Engineer: The target is the medium/long-chain acyl-CoA thioesterase YigI from Gammaproteobacteria: MSDLLELGRWSLSQQPFSCLMETKFEKAEKGDVVLSLDVRDEFKQNYGAVHGGVISYMIDVGLAYAAASEIRDCVTSELKINYLRPAVGEKIVARAKSIHVGSRQVVCECQVFSRHAEEEILVAIGIGTVNRVTDNRQN

The starting binder is a nanobody, numbered sequentially rather than by an antibody scheme: QVQLVESGGGLVQAGDSLRLSCAASGRISRFPALGWFRQAPGKERERVASINLRGDREDYADSVKGRFTISRDNAKRTLYLQMNTLKPEDTAVYYCAADKSLFNIYWGQGTQVTVSS

Predicted starting complex, target first:
């Protein structure tokens, strides 16, 4: 297990909402992270597909960790999501990558897949901007 | 910014106990989690134990459950690891860590623990 993956799992375990969702850290490399969760009945909307709120959570956490692997102090500024297909598999997988690491911000993308057995279907995409946080007091 | 300094390491026999301490230069009550990690030669660093801000949720690696106890004293700005029934497999450099947010982790310099059979 890579050192960054172990640190990501520790960080994720300290977030109460991610613990409630039972989110797992699957891969952690600089600018490239993968998270997943197992679908539970509580996650489904009234037609049986995974609720868009769950999808948006996976995008949010994915973008945050992709950016945080690039720059250690950052805060999400904005996020835009496109929902493409119903998520009807038993697992949701979020694959997030940094696109651009700038002097003041990191732009990241995230693709969300619904997995059934070995097959994955793209169900949503997101793009977001994460800002560097600067401590104006010098150490 | 906080500095973390470990102490209490050393050479011991299998079955012995050690207590590690981690002193912080600043307030540790502002960190959601504190933890102990270890790294044996040629291996990746692994988490040993962690403790949340309130001190009421402790987490341990399976290899140390029942033998190690983590605790924190926010007033003294100190994190502890009580290590009982030490085994040669526990030989490693032990690092104190403070999780500020996401991947933003503050690390100590490490203290060597060597357990001879």
């Amino acid at each position: 297990m890579s050192d960054l993956l172990e640190l990501g799992r520790w960080s994720l375990s300290q977030q109460p909402f991610s613990c409630l969702m039972e989110t797992k850290f699957e891969k952690a490399e600089k600018g490239d992270v993968v998270l997943s969760l197992d679908v539970r009945d509580e996650f489904k909307q009234n037609y049986g597909a995974v609720h868009g709120g769950v999808i948006s959570y996976m995008i949010d956490v994915g973008l945050a960790y992709a950016a945080a692997s690039e720059i250690r102090d950052c805060v999400t500024s904005e996020l835009k999501i496109n929902y493409l297909r119903p998520a009807v598999g038993e697992k949701i997988v979020a694959r997030a990558k940094s696109i651009h690491v700038g002097s003041r911000q990191v732009v990241c993308e995230c693709q969300v897949f619904s997995r059934h057995a070995e097959e994955e279907i793209l169900v949503a995409i997101g793009i977001g901007t994460v800002n560097r946080v600067t401590d104006n007091r010098q150490n | 910014q906080v500095q973390l300094v470990e102490s209490g390491g050393g050479l011991v026999q299998a079955g012995d106990s050690l207590r590690l301490s981690c002193a912080a230069s600043g307030r540790i009550s502002r960190f959601p989690a504190l933890g102990w990690f270890r790294q044996a030669p040629g291996k990746e660093r692994e988490r040993v134990a962690s403790i949340n801000l309130r001190g009421d949720r402790e987490d341990y690696a399976d290899s140390v459950k029942g033998r190690f106890t983590i605790s924190r004293d926010n007033a003294k700005r100190t994190l502890y690891l009580q290590m009982n029934t030490l085994k040669p497999e526990d030989t490693a450099v032990y690092y104190c860590a403070a999780d500020k947010s996401l991947f933003n982790i503050y690390w100590g310099q490490g203290t060597q623990v060597t357990v001879s059979s």

Where does it sit?

Analyst: Mainly on the target's N-terminal helix, which presents Leu7, Trp10, Ser11 and Gln14. The site extends to a helix bearing Ala64, Tyr65 and Ala68, and a loop with Arg72 and Asp73. Binder residues from the framework and all three CDRs gather around the target's Trp10, while CDR3 also reaches the other helix and the loop. All structures and binding effects here come from computer models, not from measurement.

Engineer: With the starting design as the baseline, is A97I likely to strengthen binding?

Analyst: No, it is predicted to weaken it greatly. Ala97, at the base of CDR3, rests against the target's Trp10, and so does isoleucine, so the contacts don't explain the loss. The branched side chain may fit poorly in this particular setting. The baseline stays.

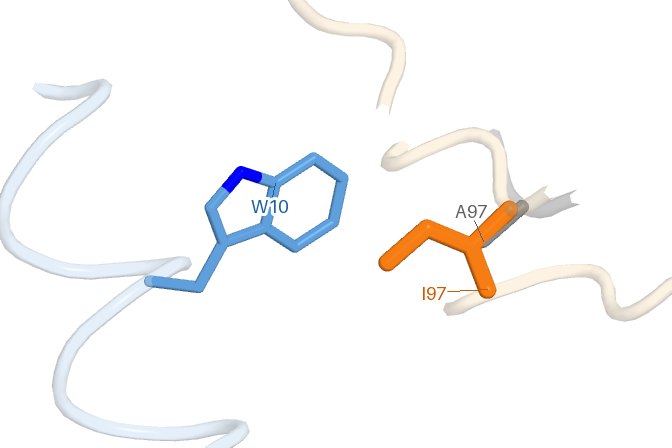
A97I beside the target's Trp10, with the old side chain gray, the new one orange and target residues blue. These views use one predicted model apiece and draw its polar contacts as dashes; the text counts only contacts that most of the models share.

Engineer: Would S50G disrupt binding?

Analyst: Yes, predicted binding falls. Ser50 in CDR2 lies against the target's Trp10 and hydrogen-bonds to it. Glycine has no side chain and only grazes that residue, so the loss probably reflects both the missing hydroxyl and the looser fit. Serine stays.

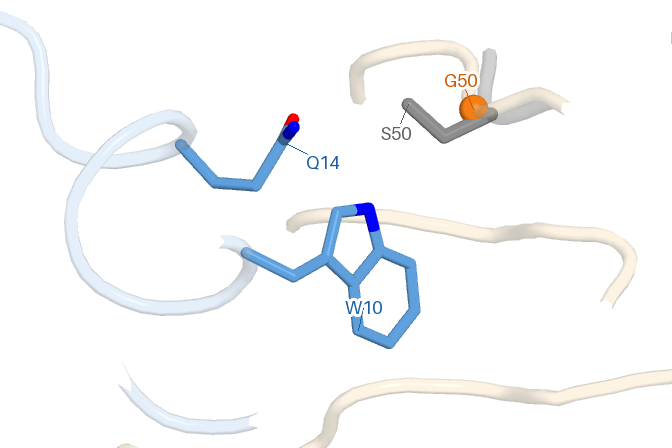
S50G with the target's Trp10 and Gln14.

Engineer: Should P32V be avoided?

Analyst: No, it boosts predicted binding. Position 32 in CDR1 only brushes the target's Gln14, whether as proline or valine, so no new contact accounts for the gain. Removing proline's ring may let the loop settle more comfortably. P32V enters the baseline.

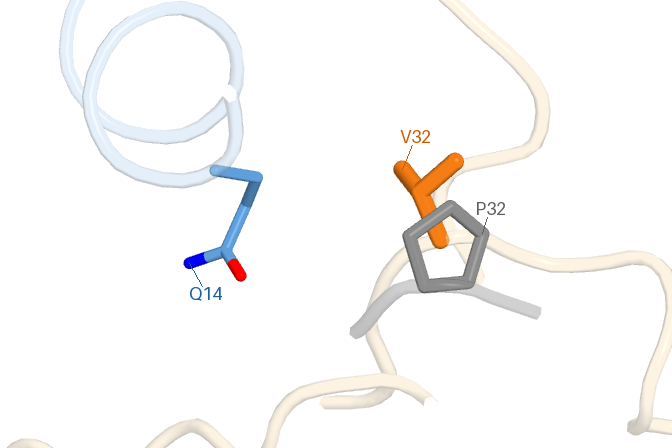
P32V near the target's Gln14.

Engineer: Is A33S bad news for binding?

Analyst: Yes, the prediction is worse. Ala33 in CDR1 nestles against the target's Trp10 and Gln14. Serine keeps those contacts and adds hydrogen bonds to both, while the binder's Ile105 loses its packing on the target's Leu7. New hydrogen bonds need not be a net gain, since a polar group must give up water to form them. Alanine is retained.

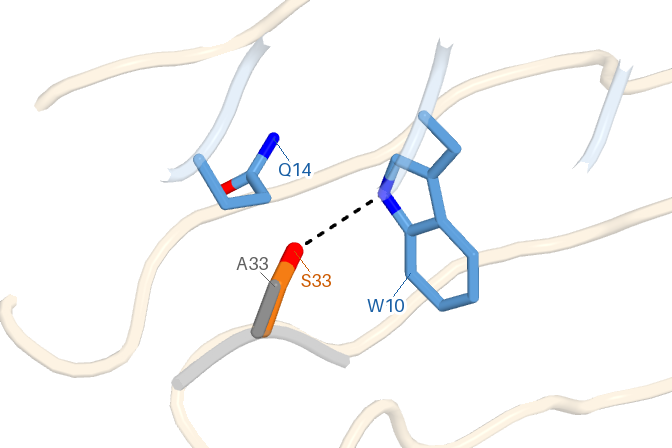
A33S with the target's Trp10 and Gln14.

Engineer: Is A33Y likely to strengthen binding?

Analyst: No, the predicted loss is large. Where alanine fits against the target's Trp10 and Gln14, the tyrosine candidate has no reliable modelled placement, so I can't describe its contacts. The likely reading is that a space suited to a methyl group cannot take an aromatic ring. The baseline is unchanged.

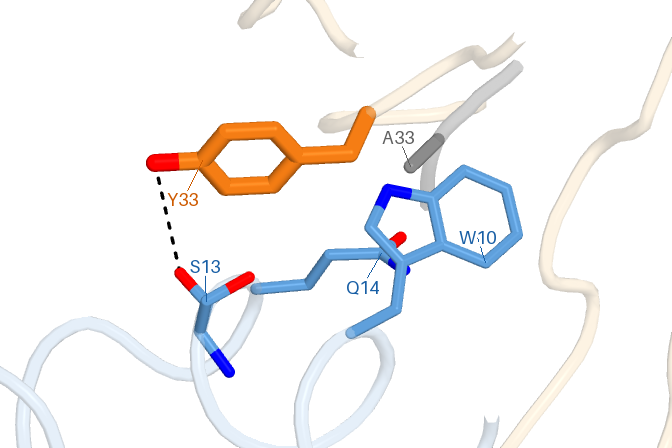
A33Y with the target's Trp10, Ser13 and Gln14.

Engineer: Would K100R disrupt binding?

Analyst: No, binding looks undisturbed in the model. Lys100 in CDR3 forms a salt bridge with the target's Asp73. Arginine keeps the positive charge but makes only glancing contact with Asp73 and Gln138, while the binder's Val32 settles against the target's Gln14. The bridge may be worth little, though that new contact could mask a cost. Lysine stays.

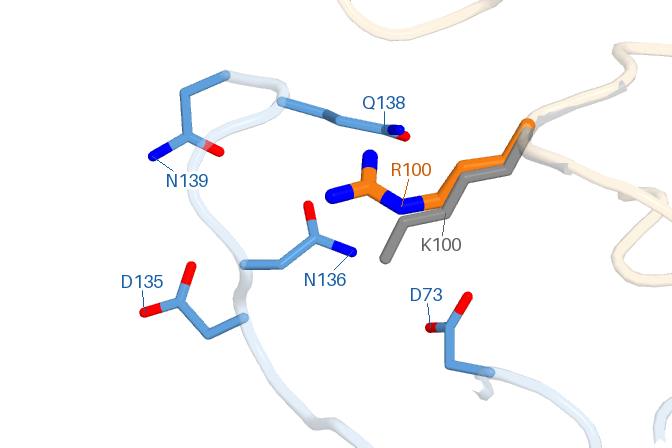
K100R with the target's Asp73, Asp135, Asn136, Gln138 and Asn139.

Engineer: Should A98V be avoided?

Analyst: Yes, predicted binding drops. Ala98 in CDR3 has only marginal contact with the target's Trp10, and valine is no different. With nothing at the interface to explain the drop, I suspect the larger side chain disturbs how the loop sits on the nanobody. Alanine stays.

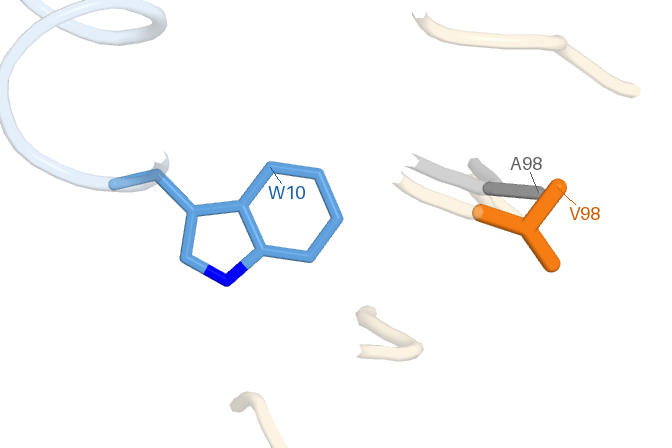
A98V near the target's Trp10.

Engineer: Is G35Q bad news?

Analyst: Yes, very bad news in the prediction. Gly35, at the end of CDR1, just skims the target's Trp10, and with glutamine the model finds no dependable binding arrangement. Glycine's value may be the space it leaves for the indole ring, which a long side chain would fill. It remains in the baseline.

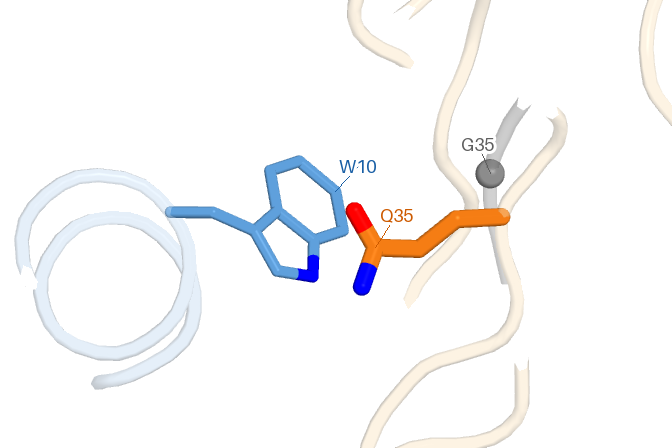
G35Q beside the target's Trp10.

Engineer: Now that the baseline has Val32, is S50G likely to strengthen binding?

Analyst: No, it is again predicted to weaken it. As before, glycine gives up serine's hydrogen bond and close fit with the target's Trp10. The same result on both backgrounds supports a real role for this small polar side chain in the model, and it is kept.

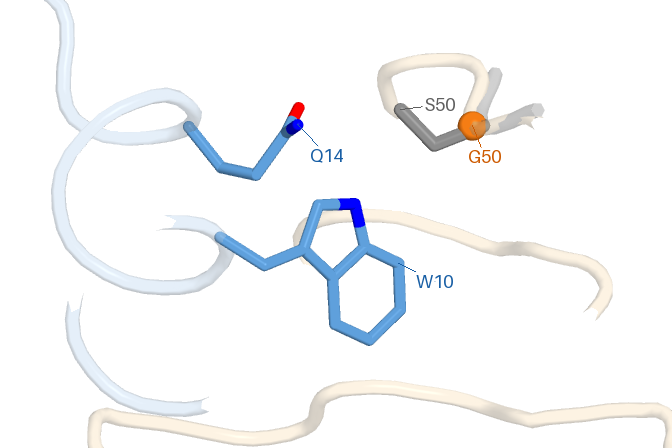
S50G on the Val32 baseline, with the target's Trp10 and Gln14.

Engineer: Would A98D disrupt binding?

Analyst: Yes, the predicted disruption is severe. Aspartate loses even alanine's faint contact with the target's Trp10, and the binder's Ala33 comes away from that ring too. The binder's Asp99 gains a hydrogen bond to the target's Ser11, and its Asn104 packs against the target's Asp73, but these don't compensate. As with valine, a larger residue here probably unsettles the loop, and a charge may add to the cost. Ala98 stays.

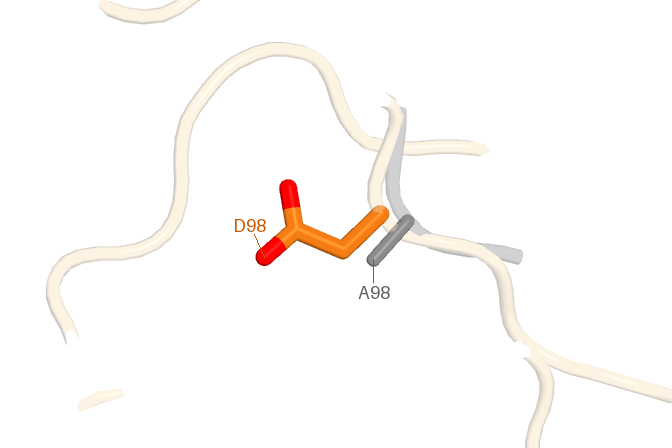
A98D, with no target residue close enough to be drawn.

Engineer: Should K100L be avoided?

Analyst: Not necessarily; it is predicted to be neutral. Leucine removes the salt bridge to the target's Asp73 and makes no lasting contact of its own. Together with the arginine candidate, this suggests the ion pair adds little, perhaps because water competes for both charges. With no gain, the baseline keeps lysine.

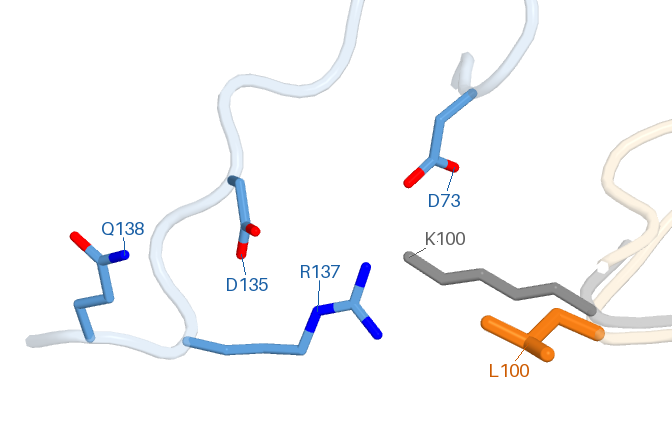
K100L with the target's Asp73, Asp135, Arg137 and Gln138.

Engineer: Is G55S bad news?

Analyst: No, the prediction is good news. Neither glycine nor serine at this CDR2 position holds a contact with the target. Elsewhere, though, the binder's Asn52 gains a hydrogen bond to the target's Gln14, and its Val32 packs against that same residue. Serine is less flexible than glycine and may steady the loop in a shape that suits Gln14. The baseline becomes P32V/G55S.

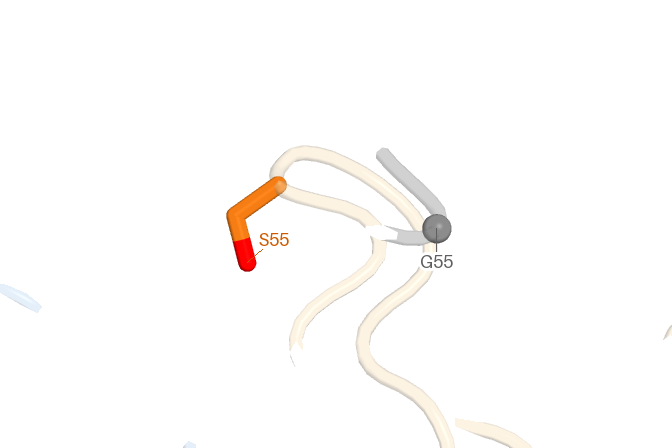
G55S, with the old binder laid onto the new pose and no target residue close enough to be drawn.

Engineer: Is D99L likely to strengthen binding?

Analyst: Yes, the model says it is. Asp99 in CDR3 lies against the target's Trp10, whereas leucine spreads across Trp10, Ser11 and Gln14. A hydrocarbon side chain plausibly suits the indole better than a carboxylate, which is costly to bury, and it covers more of the helix. The binder's Arg45 also gains packing on the target's Asp3. The gain comes despite the binder's Arg30, Val32 and Arg47 losing packing on the target's Asn139, Gln14 and Glu6, respectively. The baseline is now P32V/G55S/D99L.

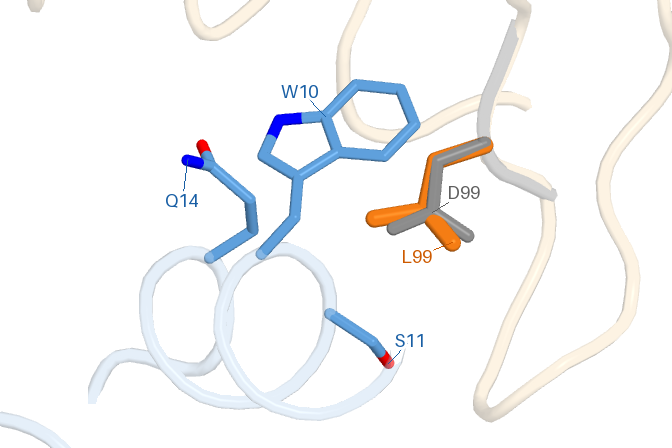
D99L with the target's Trp10, Ser11 and Gln14.

Engineer: Would A33S disrupt binding on this baseline?

Analyst: No, this time predicted binding is about the same. Serine again adds hydrogen bonds to the target's Trp10 and Gln14. The binder's Ser50 loses its own bond to Trp10, so this may be largely an exchange of partners, and its Arg47 regains packing on the target's Glu6. Serine seems small enough to fit, but it beats alanine on neither background and is not adopted.

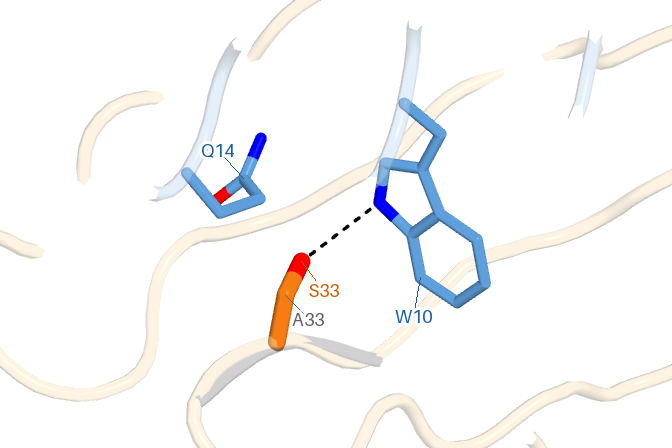
A33S on the Leu99 baseline, with the target's Trp10 and Gln14.

Engineer: And should A97I be avoided here?

Analyst: Not necessarily; it now comes out neutral in the prediction. Isoleucine rests on the target's Trp10 as alanine does, and the binder's Phe37 gains contact with the target's Glu6. The heavy penalty seen in the starting design is gone, so tolerance here seems to depend on the rest of the binder. I can't tell which intervening substitution is responsible. Alanine stays.

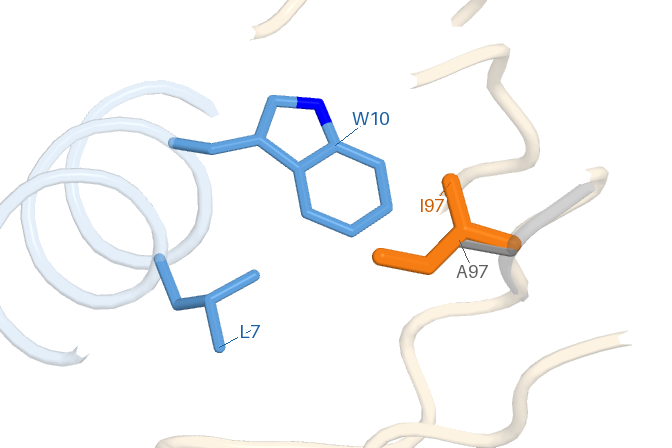
A97I on the Leu99 baseline, with the target's Leu7 and Trp10.

Engineer: Is F103Y bad news?

Analyst: Neither good nor bad, as predicted. Phe103 in CDR3 sits in a largely hydrophobic pocket lined by the target's Leu4, Leu7, Gly8, Phe25, Tyr65, Ala68 and Ser69. Tyrosine keeps most of that packing and hydrogen-bonds to the Leu4 backbone, but loses Phe25. The binder's Arg30 also comes near the target's Arg137, a like charge. Gains and losses may cancel, and phenylalanine is kept.

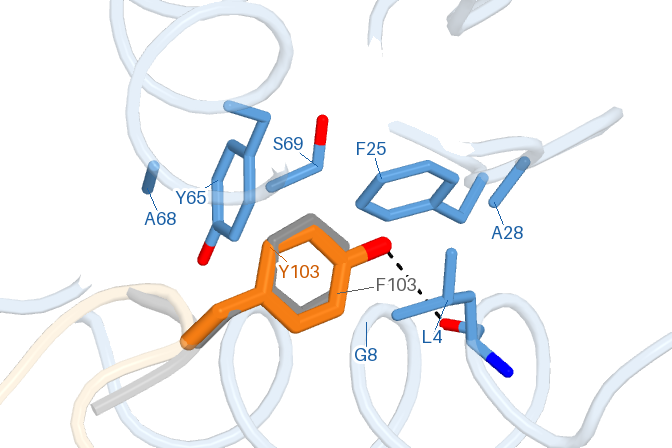
F103Y with the target's Leu4, Gly8, Phe25, Ala28, Tyr65, Ala68 and Ser69.

Engineer: Is A97V likely to strengthen binding?

Analyst: No, the prediction is neutral. Valine meets the target's Trp10 just as alanine and isoleucine do. This background appears to accept a branched side chain here without rewarding the extra bulk, so the baseline stands.

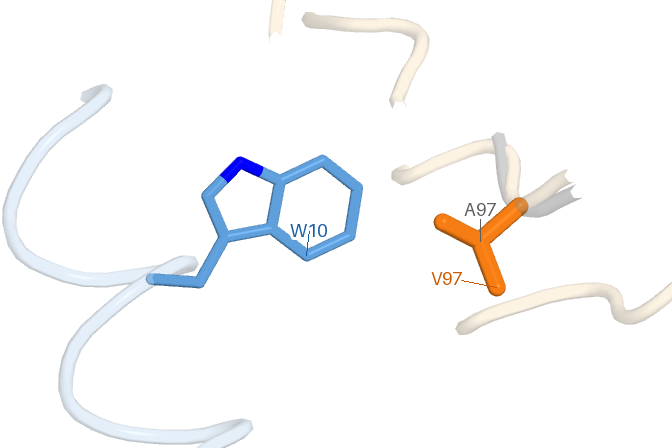
A97V beside the target's Trp10.

Engineer: Would I105V disrupt binding?

Analyst: No, modelled binding holds steady. Ile105 in CDR3 lies against the target's Leu7 and Trp10. Valine keeps those contacts and shows a backbone hydrogen bond to the target's Arg72. Elsewhere the binder's Arg30 gains packing on the target's Arg137, and its Arg45 loses packing on the target's Asp3. The shorter hydrophobic side chain seems sufficient but no better, so isoleucine stays.

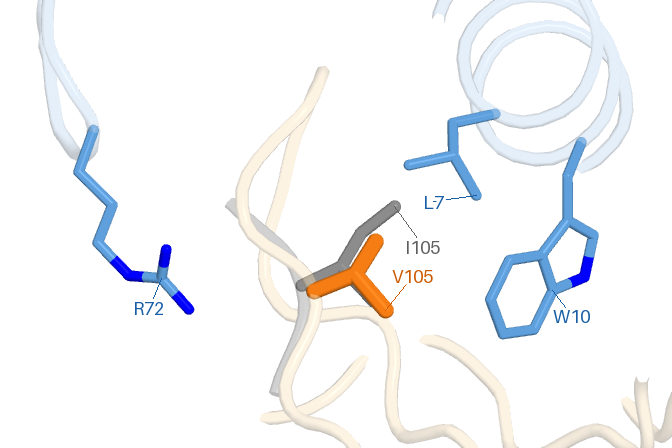
I105V with the target's Leu7, Trp10 and Arg72.

Engineer: Which design comes out best overall?

Analyst: P32V/G55S/D99L, which has a confidently modelled interface and is predicted to bind far better than the start: QVQLVESGGGLVQAGDSLRLSCAASGRISRFVALGWFRQAPGKERERVASINLRSDREDYADSVKGRFTISRDNAKRTLYLQMNTLKPEDTAVYYCAALKSLFNIYWGQGTQVTVSS

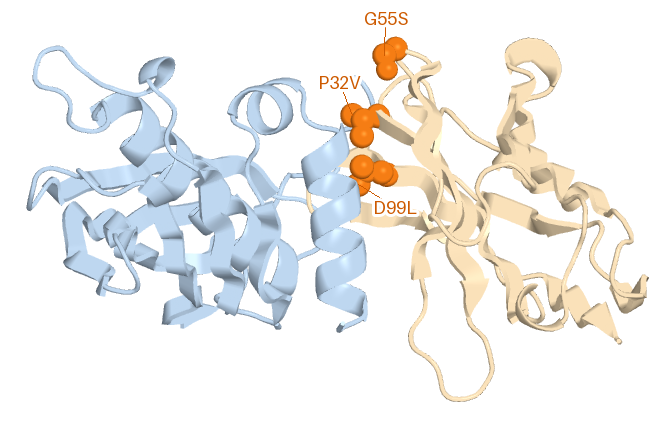
The whole final complex, with the target pale blue, the binder pale orange and the side chains that differ from the start as orange spheres.

Engineer: So what does this target want from a binder?

Analyst: The predictions favor a close fit around the target's Trp10. On the binder, that means small Ala33, Gly35 and Ala98, a hydrogen-bonding Ser50, and hydrophobic Leu99 rather than aspartate. Alanine is the safest choice at 97, where larger residues are tolerated only on the improved background. The binder's Phe37 and Ile105 cover the target's Leu7 and Trp10, with valine also serving at 105.

Beside that, the binder's Leu102 and Phe103 anchor CDR3 against the target's second helix, and either phenylalanine or tyrosine suits the pocket. The models also favor Val32 and Ser55 in the binder, probably through loop shape, with its Asn52 bonding to the target's Gln14. The salt bridge from binder position 100 looks dispensable.

They argue against bulk at binder positions 33 and 35, valine or aspartate at 98, and glycine at 50. Extra hydrogen bonds from positions 33 and 103 bring no predicted gain.